Client: The target is a DUF1801 domain-containing protein from the Bacteroidota/Chlorobiota group, and the binder is a nanobody.

Target sequence: MNYSKAVSDYINFAPSDQFEILETLRKLIHTNVKNVSEAIKWNMPVFSNPKNFCYLQSTKNHVTLGFYNPERINDSANLLEGTGKVMKHVKIKSKDEINTELFSKWLKIVSS

Starting nanobody: QVQLQESGGGLVQAGGSLRLSCAASGTIISTSNVGWYRQAPGKERELVAGINVLGGLRYADSVKGRFTISRDNAKNTVYLQMNSLKPEDTAVYYCAVLRYPSGEDSKYYYYWGQGTQVTVSS

Computed backbone of the complex, before any changes:
């Protein structure tokens, strides 16, 4: 996995309850998308192949998993949040809220 | 110019307490990720405790329940309260500040203090 030091440091500074969420999501991104690049942009981890396809953000109360160009996602359960057309996201408050199967599908769609 | 000055280290018996301080100049603690790292002889430097820009707290498993990180924004100072100290806590403790880029600029900055020795005798 092509982990950057900057993103590793960001995750290490995240709150203890968010550390495992962020590490789990980071691993999921690299597992489902080939040749992922990581960088800190706009004060958060951004993932690219070669264009930006998702981001992670530590907030006070949750982790945000965000997707670029979310119109390609068929979100039949209306789980994605956000009012813009360029980016949408889900909020994750615990490791149990990580829907691995669904997020894997979404990651493959936005990175293709 | 960013400067970080640690203080409060020293020799203490097991079970004792110490409070470390890190006074910062040239950067604003309240808008930065700030933390304490430690390095024992022959070991890698490890994150002990941190506060991210949003106020979220991070502790290494080995110090949970014994150490508390806090900050005083008016004094631009970060603290580490260390209770129930063990000989395994013996290390040089470093204050660190990490600032991320605010835009597409991918350059980021690490700032380190010079360290303060903590020695816990049995």
């Amino acid at each position: 996995m092509n982990y950057s030091k900057a993103v590793s440091d960001y995750i290490n500074f995240a709150p203890s309850d968010q550390f495992e969420i962020l590490e789990t999501l980071r691993k999921l991104i690299h597992t489902n998308v080939k040749n992922v690049s990581e960088a800190i942009k706009w004060n958060m981890p951004v993932f690219s192949n070669p264009k930006n396809f998702c981001y992670l953000q530590s907030t006070k109360n949750h982790v945000t998993l965000g997707f670029y160009n979310p119109e390609r996602i068929n979100d039949s359960a209306n789980l994605l949040e956000g009012t813009g057309k360029v980016m949408k996201h889900v909020k994750i408050k615990s490791k149990d809220e990580i829907n691995t199967e669904l997020f894997s599908k979404w990651l493959k769609i936005v990175s293709s | 110019q960013v400067q970080l000055q640690e203080s409060g280290g020293g020799l203490v018996q097991a079970g004792g307490s110490l409070r470390l301080s890190c006074a910062a100049s040239g950067t604003i603690i309240s808008t930065s990720n700030v933390g304490w790292y430690r390095q024992a002889p022959g070991k890698e430097r490890e994150l002990v405790a941190g506060i991210n820009v949003l106020g979220g707290l991070r502790y290494a498993d080995s110090v949970k329940g014994r150490f508390t990180i806090s900050r005083d924004n008016a004094k631009n100072t970060v603290y580490l309260q260390m209770n129930s100290l063990k000989p395994e806590d013996t290390a040089v403790y470093y204050c660190a500040v990490l600032r991320y880029p605010s835009g597409e600029d991918s350059k980021y900055y690490y700032y380190w203090g010079q360290g303060t020795q903590v020695t816990v005798s049995s």

How does this design sit on the target?

Consultant: It surrounds the target's helical residue F13 with N33 from CDR1, R58 from CDR2, L98 from CDR3, and framework residues Y37 and L47. CDR2 also reaches target S16, S58 and T59. CDR3 lies along target A6, D9 and Y10 and extends to I40, W42 and N43. Numbering is sequential along each chain and follows no antibody scheme. All structures and binding changes here are computed predictions, not measurements.

Client: Call the best design so far the template. What do the replacements N33->F and L54->E do to it?

Consultant: Predicted binding is reduced. In the template, N33 rests against target F13 and L54 against target T59. A ring might crowd the first site and a charge might suit the second poorly, but the variant has no reliable placement to show either.

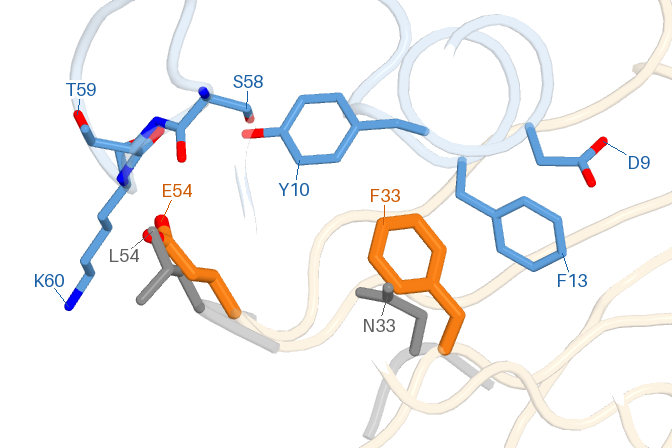
Binder L54->E and N33->F, with old side chains gray, new ones orange, and target residues including F13 and T59 blue. Throughout, dashed lines are the polar contacts of just the one model drawn; the text follows the consensus of the predictions, so the two can differ.

Client: What about L98->I with S102->L in CDR3?

Consultant: The pair is predicted to be neutral, so the template stays. I98 meets target F13 as leucine does, suggesting some tolerance in hydrophobic shape. Binder position 102 only grazes target W42 with either side chain.

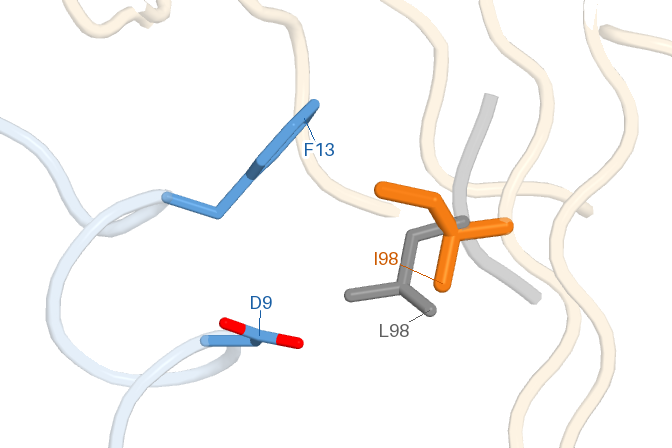
Binder L98->I beside target D9 and F13.

Client: And Y59->F with L98->A?

Consultant: This variant ranks worse, and its binding mode is uncertain. Binder Y59 hydrogen-bonds to target S16 through its backbone, which phenylalanine could also do. Shortening L98 may leave a gap beside target F13, though neither replacement is tested alone.

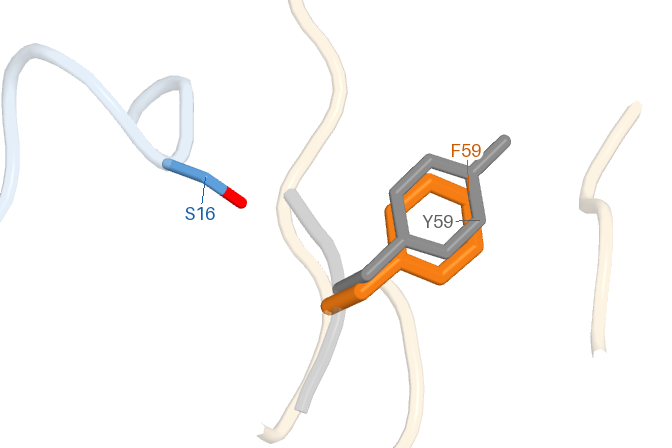
Binder Y59->F beside target S16.

Client: How do Y100->D and Y108->H fare?

Consultant: The modelled interaction gets weaker. Binder Y100 lies against target Y10 and I40 and hydrogen-bonds to the Y10 backbone, while Y108 covers target A6. The new contacts are unresolved, but smaller, more polar residues probably cover this nonpolar surface less well.

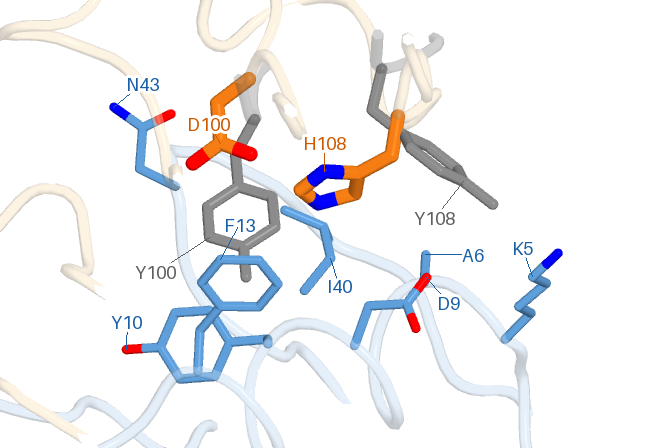
Binder Y100->D and Y108->H near target A6, D9, Y10 and I40.

Client: Suppose the variant has V34->Y, Y100->M and S102->N.

Consultant: It is predicted to bind more weakly, without a dependable pose. Binder V34 only brushes target F13, and S102 skims target W42 and N43. Methionine gives up the ring and hydroxyl of Y100, but the bulky tyrosine in CDR1 could also be responsible.

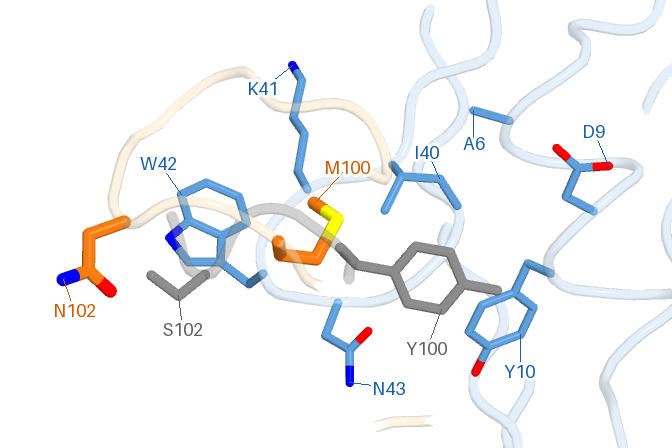
Binder Y100->M and S102->N near target Y10, I40, W42 and N43.

Client: What happens with G35->L and G103->W?

Consultant: Together they are predicted to be deleterious. Binder G35 sits just at the edge of target F13, and G103 at the edge of target K41 and W42. These glycines may supply room or backbone freedom that large residues remove, although the variant's geometry is too uncertain to tell.

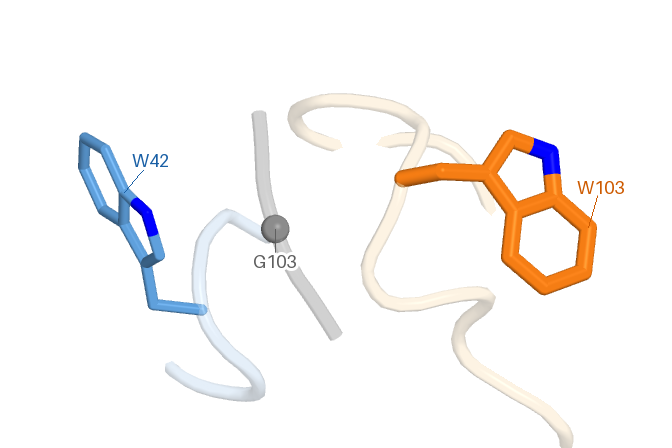
Binder G103->W, laid onto the template's pose, beside target W42.

Client: And G35->S with S106->A?

Consultant: Predicted binding is reduced, and the nanobody finds no convincing position. Its S106 has no steady target contact to lose. Even serine may be too large at binder position 35, near target F13, but the contacts don't settle this.

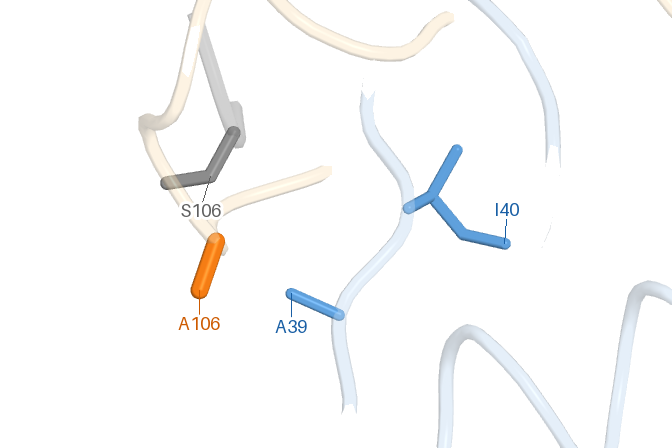
Binder S106->A with target A39 and I40.

Client: What do L54->A and Y100->I give?

Consultant: The variant ranks better and becomes the template. Binder A54 still touches target T59. I100 keeps contact with target I40 but loses Y10, which binder Y108 now meets. Binder P101 loses its contacts with target I40 and N43, and E104 leaves target W42. With those losses, the contacts don't readily explain the gain.

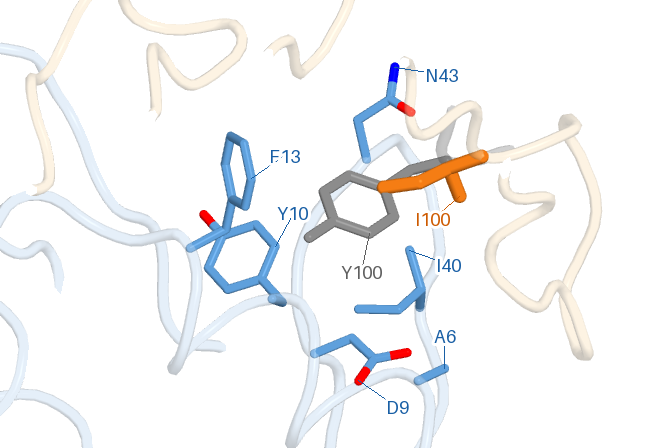
Binder Y100->I near target Y10, I40 and N43.

Client: From there, what about I100->Y, E104->P and Y110->F?

Consultant: Predicted binding is improved, and all three carry forward alongside A54. The restored Y100 hydrogen-bonds to the backbones of target A6 and Y10 and lies against Y10, I40 and N43. P104 rests on target W42, where the template's glutamate has no steady contact, and binder G103 gains a backbone hydrogen bond to that tryptophan. Proline may both steady the loop and suit the aromatic surface. F110 still touches target D9 but cannot keep tyrosine's hydrogen bond to it. Binder Y108 now supplies one and leaves target Y10.

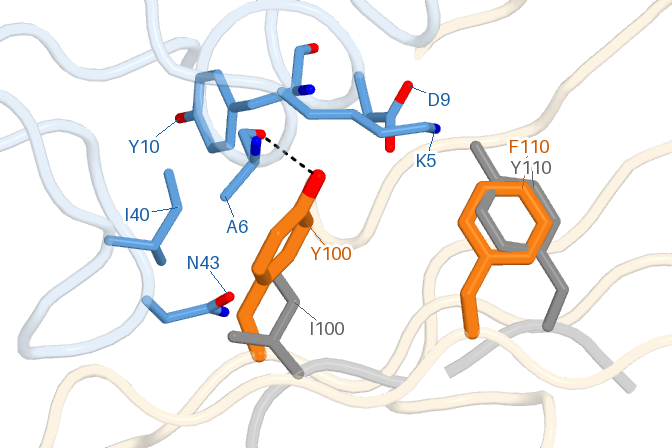
Binder I100->Y and Y110->F near target A6, D9, Y10 and I40.

Client: How about N33->M with V53->L?

Consultant: This variant is predicted to bind much more tightly and becomes the template. M33 spans target Y10 and F13, where asparagine reaches only F13. L53 settles against target N43, which valine hardly reaches, and binder R58 gains a hydrogen bond to the backbone of target A14. Longer nonpolar side chains plausibly fill spare space, with flexible methionine fitting against the aromatic rings, but the credit belongs to the pair.

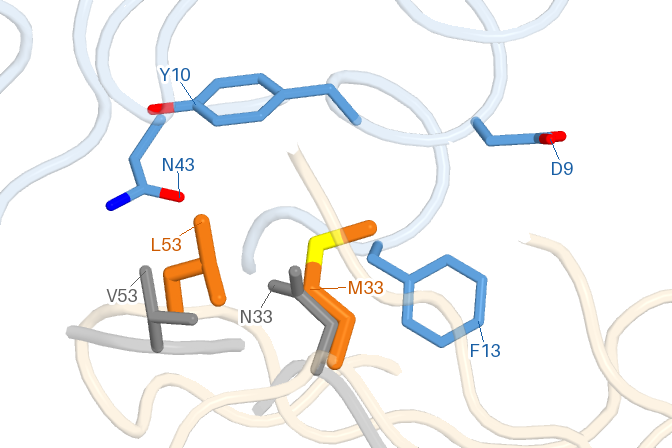
Binder N33->M and V53->L near target Y10, F13 and N43.

Client: What follows from G56->V, P101->M and Y108->W?

Consultant: The modelled interaction gets much weaker, with no trustworthy arrangement. In this template, P101 touches target I40 and makes a backbone hydrogen bond with N43, Y108 touches target A6 and bonds to D9, and G56 grazes target F13 and P15. A looser CDR3, the missing hydroxyl or crowding by valine could each contribute.

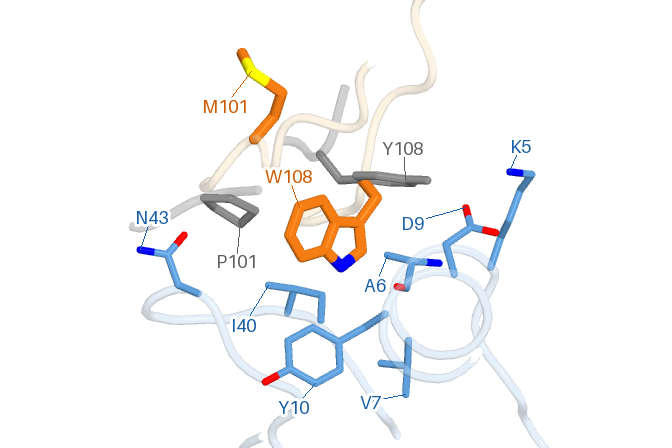
Binder Y108->W and P101->M, laid onto the template's pose, near target A6, D9, I40 and N43.

Client: And M33->N, Y100->F and P101->F?

Consultant: That variant ranks far worse. N33 keeps target F13 but loses Y10. F100 lies against target A6, Y10 and I40 but has no hydroxyl to bond with the helix backbone. F101 loses target I40 and the backbone bond to N43. Binder R58 also gives up target F13 and its bond to A14. New backbone bonds from binder L57 and Y59 to target S16 apparently cannot compensate.

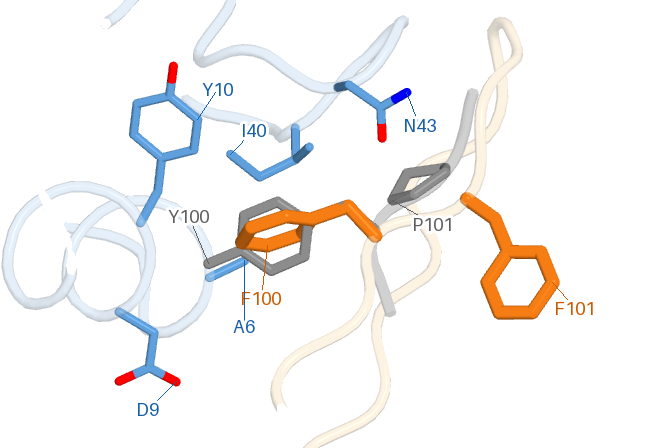
Binder Y100->F and P101->F near target A6, Y10, I40 and N43.

Client: What of A54->I, R58->W and Y100->D?

Consultant: They are predicted to be strongly deleterious, and the complex is poorly defined. Binder R58 lies along target F13, A14 and F19 while bonding to the A14 backbone, a combination that rigid tryptophan may not reproduce. Aspartate replaces the Y100 ring with a negative charge near target D9, and isoleucine adds bulk beside target T59. Their effects can't be separated.

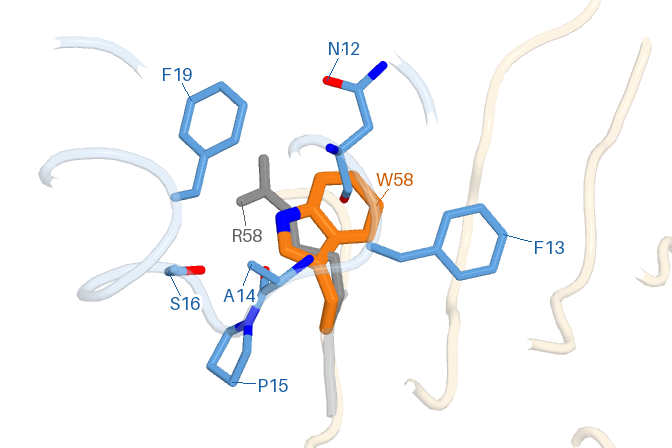
Binder R58->W, laid onto the template's pose, near target F13, A14 and F19.

Client: How does Y100->A with G103->N compare?

Consultant: It is predicted to bind more weakly. A100 only skims target I40 and N43, losing tyrosine's bonds to A6 and Y10. N103 loses the backbone bond to target W42, perhaps because that loop shape favors glycine. Binder F110 also leaves target D9, although binder K64 gains a hydrogen bond to target S16.

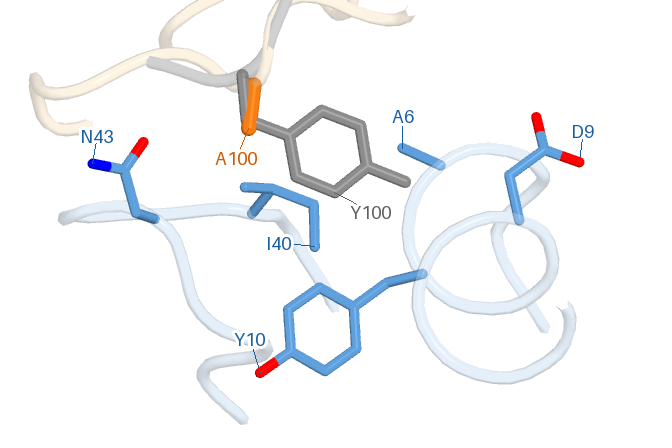
Binder Y100->A near target A6, Y10, I40 and N43.

Client: What about N52->L, L57->N and P104->I?

Consultant: Predicted binding is greatly reduced, leaving the new contacts unknown. Binder N52 touches target F13 and hydrogen-bonds to target S58, a bond that a leucine side chain cannot make. Replacing P104 may unsettle the loop at target W42. Binder L57 has only glancing contact with target P15, so its part is unclear.

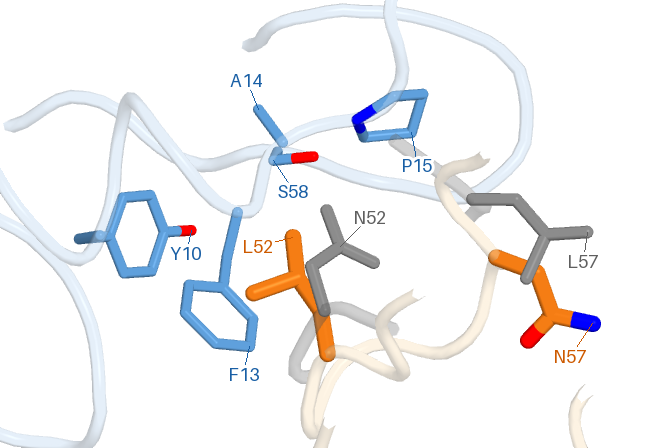
Binder N52->L and L57->N near target F13, P15 and S58.

Client: And R58->G with L98->P?

Consultant: The variant ranks far worse and cannot be placed reliably. Glycine removes the side chain that meets target F13, A14 and F19. Proline replaces a leucine lying against target D9 and F13, and may distort the base of CDR3. Both probably open up the enclosure around F13.

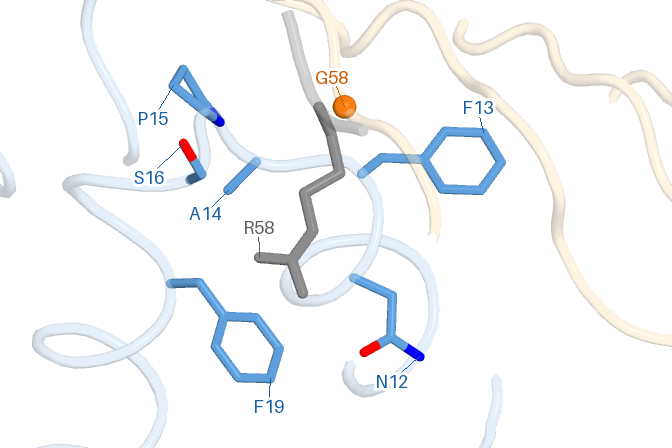
Binder R58->G near target F13, A14 and F19.

Client: Which design comes out best overall?

Consultant: The template carrying N33->M, V53->L, L54->A, E104->P and Y110->F, with tyrosine back at position 100. It ranks far better than the start, and its predicted interface is confident.

Final nanobody: QVQLQESGGGLVQAGGSLRLSCAASGTIISTSMVGWYRQAPGKERELVAGINLAGGLRYADSVKGRFTISRDNAKNTVYLQMNSLKPEDTAVYYCAVLRYPSGPDSKYYFYWGQGTQVTVSS

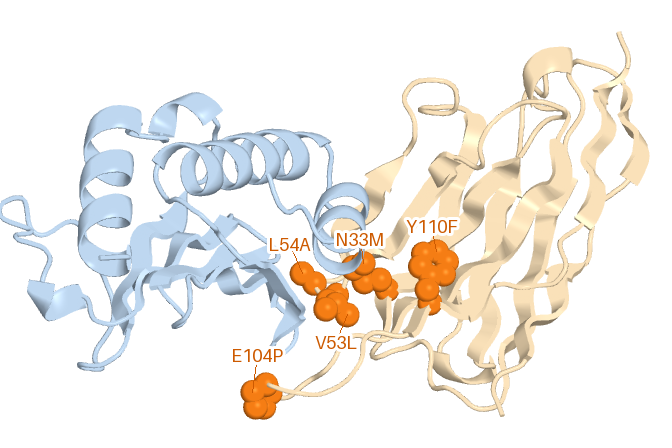
The whole final complex, with the target pale blue, the binder pale orange, and side chains that differ from the start as orange spheres.

Client: So what does this target want from a binder?

Consultant: Every variant combines replacements, so preferences at single positions are inferences. The predictions favor a largely nonpolar enclosure for target F13, built from binder M33, Y37, L47 and L98, with methionine also reaching target Y10 and isoleucine apparently tolerated at 98. Binder N52 and R58 complete it while hydrogen-bonding to target S58 and A14. Nearby, leucine at binder position 53 and alanine at 54 suit target N43 and T59.

In CDR3, they favor Y100, whose ring and hydroxyl both engage the target helix, although isoleucine appears there in one improved variant. Binder P101, G103 and P104 fit the loop against target I40, W42 and N43, while aromatic Y108 and F110 cover target A6 and D9.

The predictions argue against giving binder G35 or G103 a side chain, putting acidic residues at 54 or 100, shrinking L98, or replacing N52, R58 or either CDR3 proline.